Side-chain changes in a minibinder directed at a DUF1048 protein

The target was a DUF1048 domain-containing protein from Streptosporangiaceae. The site considered here was formed mostly by helices, with a short stretch of loop.

The target had the sequence: MAAESNEPKSRYRQYLEMVTGPIEDKKRYRQFKARTEQLPANYHTAIEALQRYMQYFAPGDADSLLTMLEDLADLFEQSAADGIPIREVVGEDPVEFAETFLRNYPAGHWIGRERERLSNAIDRATGDKQ

The starting design, a helical minibinder of 75 residues, had the sequence: NRIKRDYRKVYRVYKRLLKEDISPKARRKYKRKMRLFKKVVDEDADTADDDLAELMLITLLKLNAEIMSALRAAQ

All structures and shifts in binding described here were computed predictions, not experimental observations. Each variant was made from the best design so far, called the parent, and compared with it. The starting design could not be placed on the target with confidence.

Asn64→Val, when introduced into the parent's third helix, shifted predicted binding unfavorably and was not kept. A polar amide gave way to a branched hydrophobic group, but neither design had a reliable pose from which to read a cause.

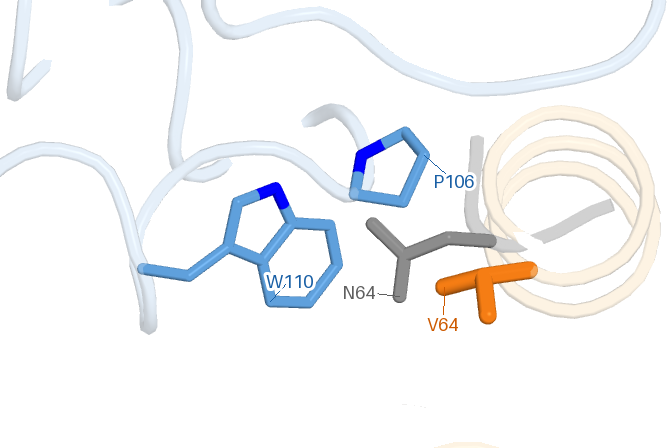
Asn64→Val is shown with the parent laid onto the variant's pose, the old side chain in gray, the new one in orange, and target Pro106 and Trp110 in blue. In every panel, a dashed line is a polar contact in that particular model; a bond that most other predictions lack is treated as absent in the text.

Once Leu63→Val was made in the same helix, the binder was predicted to bind more loosely. Valine is shorter than leucine and less suited to a helix, which may have mattered, although the placement of both designs was uncertain.

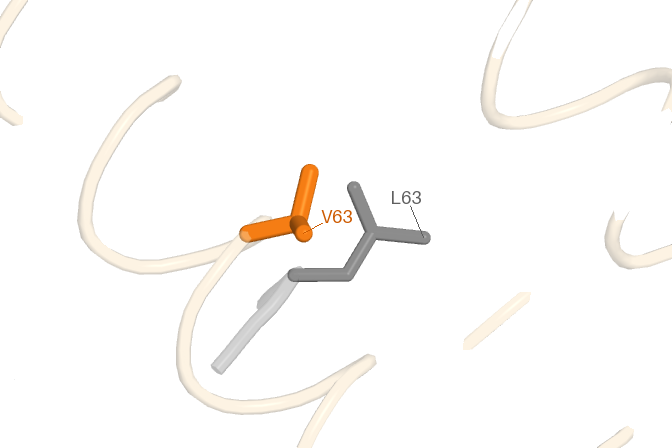
Leu63→Val is shown with the parent laid onto the variant's pose and no target residue near enough to draw.

With Leu61→Asn present, the binder's modelled hold on the target loosened. This third-helix change exchanged a hydrophobic side chain for a polar one, but without a trustworthy pose no particular contact could be blamed.

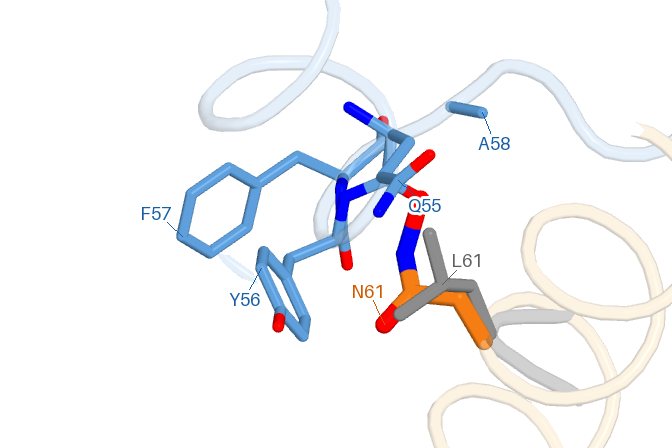
Leu61→Asn is shown near target Gln55, Tyr56, Phe57 and Ala58, with the parent superposed on the variant's pose.

Asp51→Leu made the binder stick less tightly in the prediction. It removed a negative charge from the third helix, and the added hydrophobic surface left the binding arrangement unresolved.

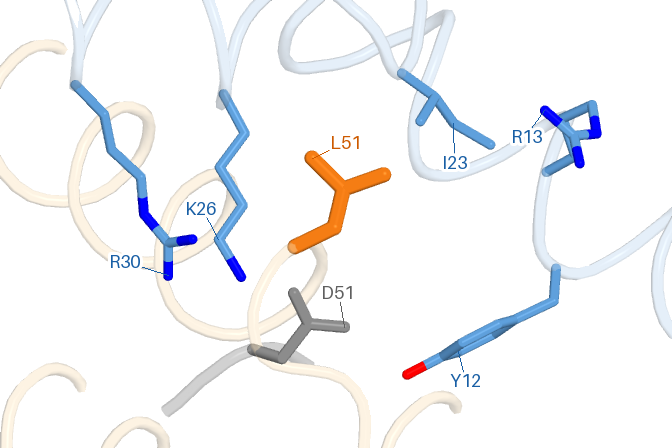
Asp51→Leu is shown with target Tyr12, Arg13, Ile23, Lys26 and Arg30.

With Leu36→Arg + Thr59→Ile, the computed association seemed to deteriorate. The second helix gained a positive charge and the third lost a hydroxyl group. The changes came together and gave no dependable pose, so their effects could not be separated.

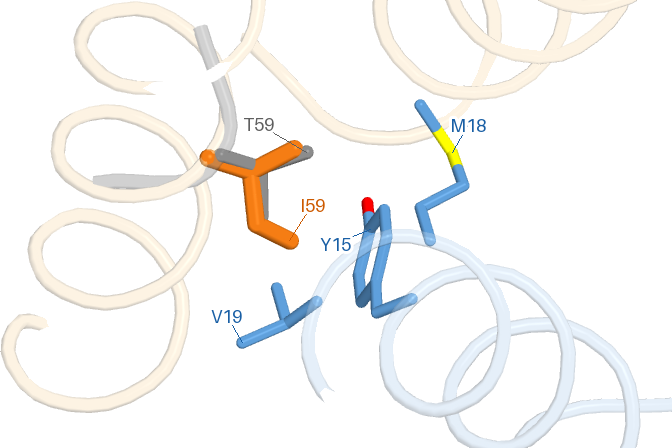
Thr59→Ile is shown near target Tyr15, Met18 and Val19, with the parent laid onto the variant's pose.

Asp44→Gly + Thr59→Glu, when placed in the parent, moved predicted binding in an unfavorable direction. Glycine may have loosened the second helix, or glutamate may have been poorly accommodated on the third; there were no reliable contacts to decide the matter.

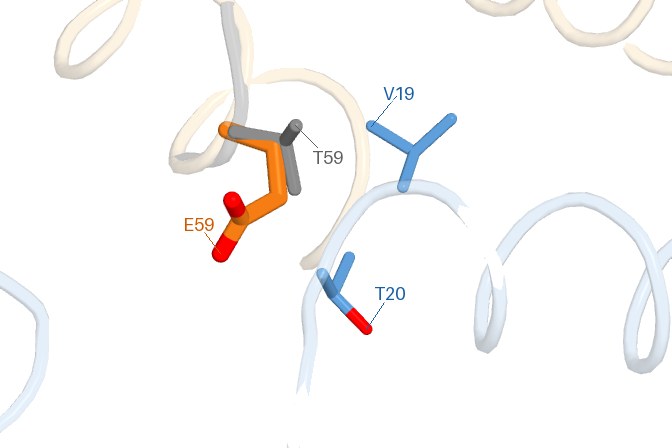
Thr59→Glu is shown near target Val19 and Thr20, with the parent superposed on the variant's pose.

Once Lys39→Tyr was introduced, the binder was expected to bind more loosely, and the starting design remained the parent. An aromatic ring in place of this second-helix charge did not settle the pose, leaving the result without a structural explanation.

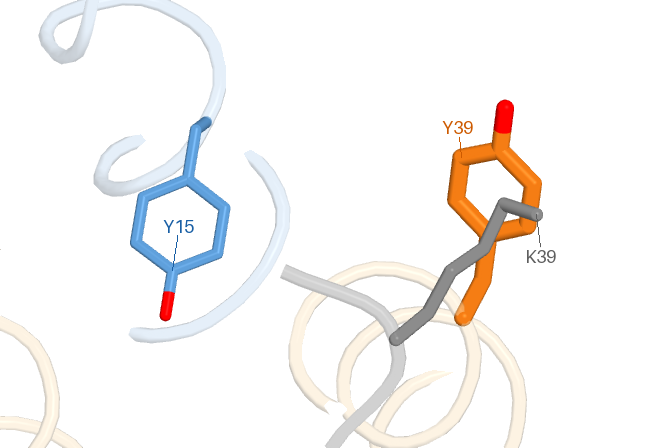
Lys39→Tyr is shown with target Tyr15.

When Asp44→Ala was present, the binder's predicted hold tightened, and this variant became the parent. The complex could now be modelled with confidence, with Ala44 of the second helix resting against target Tyr12. A methyl group plausibly suited that aromatic neighbor better than a carboxylate, and alanine also favors helices. The earlier glycine had removed the same charge without either benefit, although its pairing with Thr59→Glu prevented a clean comparison.

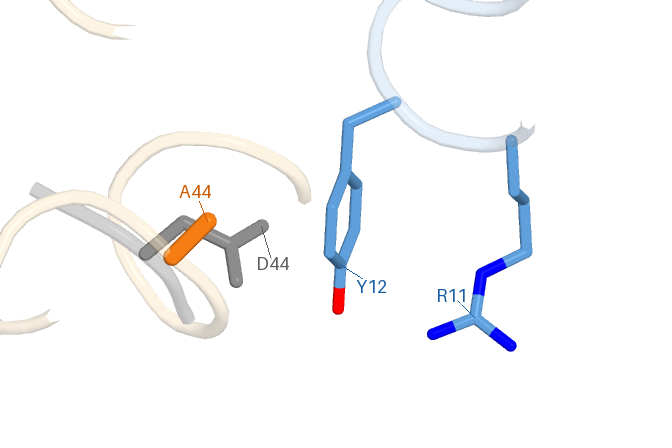
Asp44→Ala is shown with target Arg11 and Tyr12.

Put simply, Lys62→Phe made the binder stick far more tightly in the model, and it was carried forward. On the third helix, lysine had formed a salt bridge with target Asp25, donated a hydrogen bond to the backbone of target Thr20, and lain against target Thr20 and Ala62. Phenylalanine gave up the polar bonds and settled among target Thr20, Asp25, Lys26, Tyr29, Leu65 and Leu66. Burying a ring in this largely hydrophobic pocket probably outweighed their loss.

The pose also shifted. Binder Phe37 met target Val19, binder Thr59 met target Lys26, and binder Asp51 formed a salt bridge with target Arg13. Binder Asp6 lost its hydrogen bond and packing with target Tyr56, while binder Arg2 moved away from the like charge of target Arg52. Some of the benefit may therefore have come from this reseating.

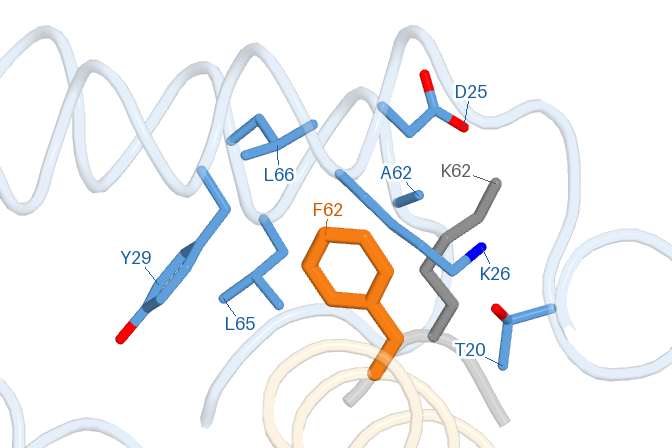
Lys62→Phe is shown with target Thr20, Asp25, Lys26, Tyr29, Ala62, Leu65 and Leu66.

With Glu66→Thr, the predicted association deteriorated sharply, and the parent was retained. The third-helix glutamate had only grazed target Val19 and Gly60, and threonine grazed Gly60 alone, so local contacts explained little. Elsewhere, binder Lys33 and Phe37 lost their packing against target Val19, and binder Asp51 lost its salt bridge to target Arg13. New contacts from binder Leu61 to target Leu65 and from binder Asn64 to target Tyr56 apparently did not compensate.

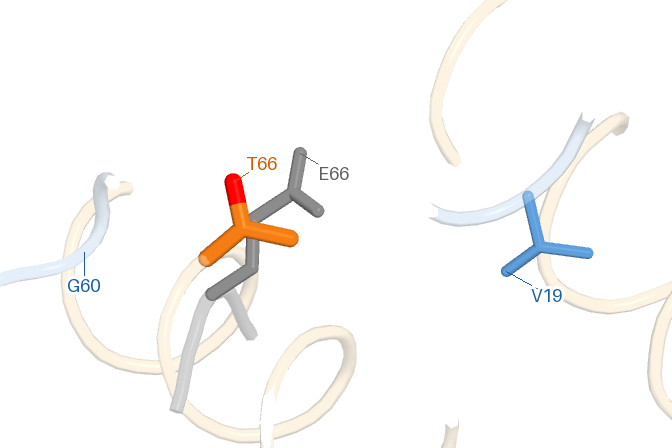
Glu66→Thr is shown with target Val19 and Gly60.

Leu36→Ile + Asp49→Ser, when placed in the parent, shifted computed binding favorably, and both changes were kept. Isoleucine on the second helix covered target Tyr15, Met18 and Val19, as leucine had. In the binder's loop, Ser49 only brushed target Lys9, with which aspartate had formed a salt bridge. Meanwhile, target Arg30 gained a backbone hydrogen bond with binder Asp51 and packing from binder Leu55. A better fit near the start of the third helix may have repaid the lost charge pair, but neither change could be credited alone.

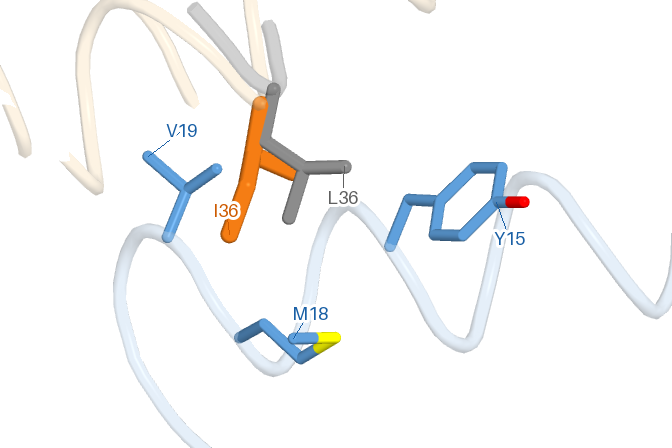
Leu36→Ile is shown with target Tyr15, Met18 and Val19.

Once Leu61→Ser was made, the binder was predicted to bind far more loosely, and the change was dropped. Leucine had leaned on target Tyr29, which serine scarcely reached. Together with the earlier asparagine variant, this suggested that the position needed a sizeable hydrophobic side chain.

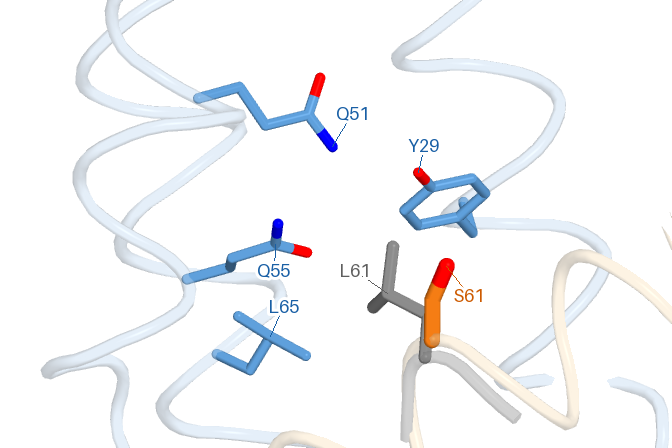
Leu61→Ser is shown with target Tyr29, Gln51, Gln55 and Leu65.

With Lys33→Trp present, the modelled hold loosened greatly, and the parent stood. The second-helix lysine had both lain against target Val19 and hydrogen-bonded to its backbone. Tryptophan touched target Val19 and Thr20 but lacked that bond. Binder Glu54 and Leu55 lost packing against target Arg30, and Leu55 traded target Ile23 for Leu16. Binder Leu61 gained target Leu65, while binder Arg2 approached the like charge of target Arg52. The bulky ring seemed to have cost a polar anchor and disturbed the wider interface.

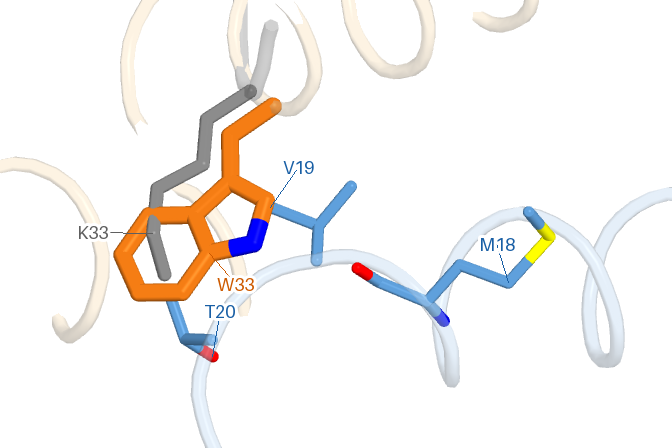
Lys33→Trp is shown with target Met18, Val19 and Thr20.

Ala65→Val left the binder sticking about as tightly as before in the prediction, and it was not adopted. Alanine on the third helix had made only glancing contact with target Pro59, Gly60 and Leu65. Valine pressed against target Ala58 and Leu65, and binder Phe62 gained contact with target Ala62. There appeared to be room for a larger group, but little reward for filling it.

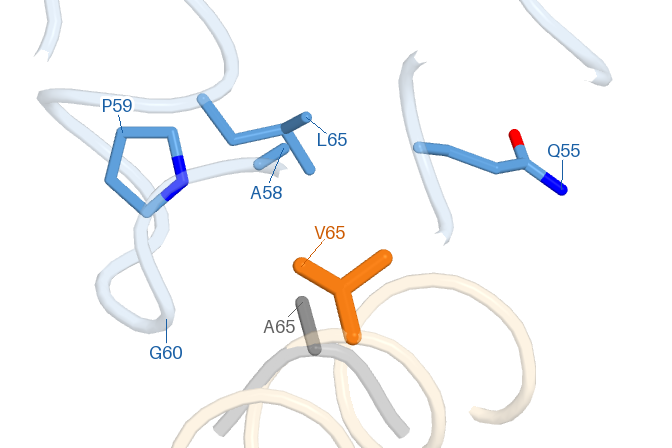
Ala65→Val is shown with target Gln55, Ala58, Pro59, Gly60 and Leu65.

With Thr59→Ile, now on its own, the computed association deteriorated markedly, and the parent was kept. Isoleucine preserved threonine's contacts with target Leu16, Val19 and Thr20 and added Lys26. However, binder Asp51 lost its salt bridges to target Arg13 and Arg30, along with its backbone hydrogen bond to Arg30. Binder Lys9 met target Tyr56, while binder Arg2 and Arg5 came close to the positively charged target Arg52. The larger side chain may have levered the binder out of position. Limited room here would also fit the earlier paired variants carrying isoleucine or glutamate.

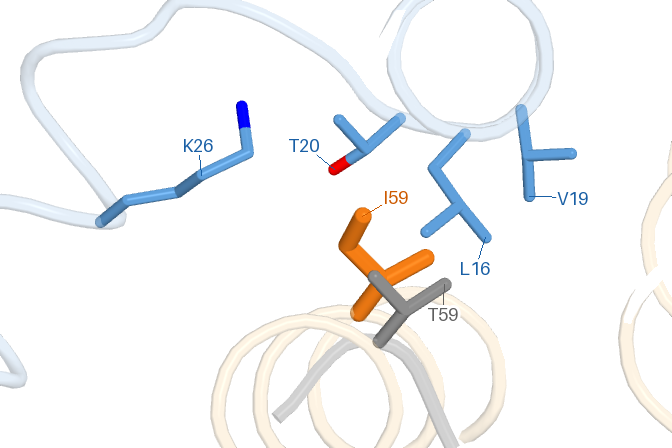
Thr59→Ile is shown with target Leu16, Val19, Thr20 and Lys26.

Leu63→Lys made the binder stick far less tightly in the model and was rejected. Leucine had rested on target Val19, whereas the lysine variant could no longer be placed reliably. A charge was probably costly beside this hydrophobic surface, and the earlier valine result suggested that leucine's length or helical preference mattered too.

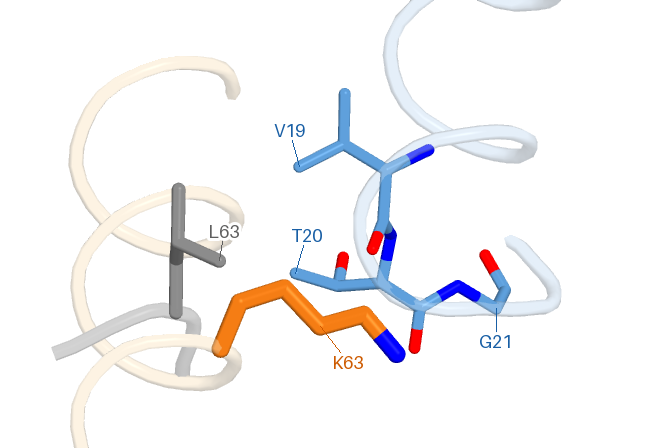
Leu63→Lys is shown near target Val19, Thr20 and Gly21, with the variant laid onto the parent's pose.

The best design overall carried Leu36→Ile + Asp44→Ala + Asp49→Ser + Lys62→Phe. It had a confidently modelled interface and was predicted to bind far better than the starting design.

Its sequence was: NRIKRDYRKVYRVYKRLLKEDISPKARRKYKRKMRIFKKVVDEAADTASDDLAELMLITLLFLNAEIMSALRAAQ

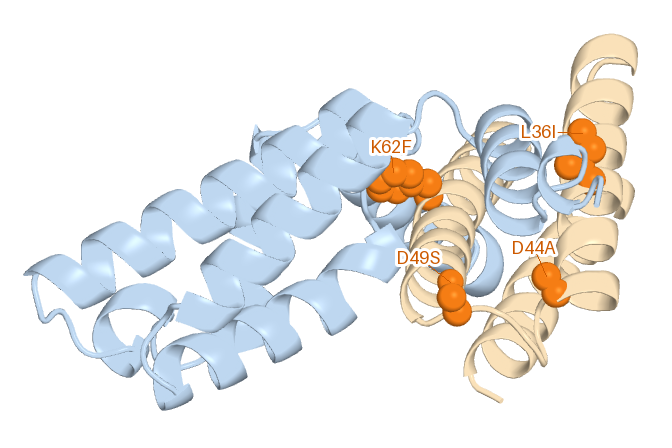
The final complex is shown with the target in pale blue, the binder in pale orange, and the side chains that differ from the start as orange spheres.

Taken together, the predictions favored a binder whose second and third helices laid hydrophobic side chains along target Tyr12, Tyr15, Leu16, Met18 and Val19. Binder Ile36, Phe37, Val40, Ala44, Leu52, Met56 and Leu63 covered this strip, with small, uncharged alanine preferred to aspartate at position 44. Beside it, the predictions favored an aromatic ring at binder position 62, reaching target Tyr29, Leu65 and Leu66, supported by leucine at 61 and compact threonine at 59.

Around this core, the favored design kept polar anchors: binder Lys33 bonded to the backbone of target Val19, Glu43 paired with target Arg11, Asp51 with target Arg13 and Arg30, and Glu54 with target Arg30. Binder Arg72, which was never varied, bonded to the backbone of target Tyr56 and Ala58. Glutamate was preferred to threonine at binder position 66 despite its slight contact, whereas position 65 accepted alanine or valine. The predictions argued against small polar residues at 61, a positive charge or a shorter side chain at 63, and added bulk at 33 or 59, where extra local packing came with losses elsewhere in the interface.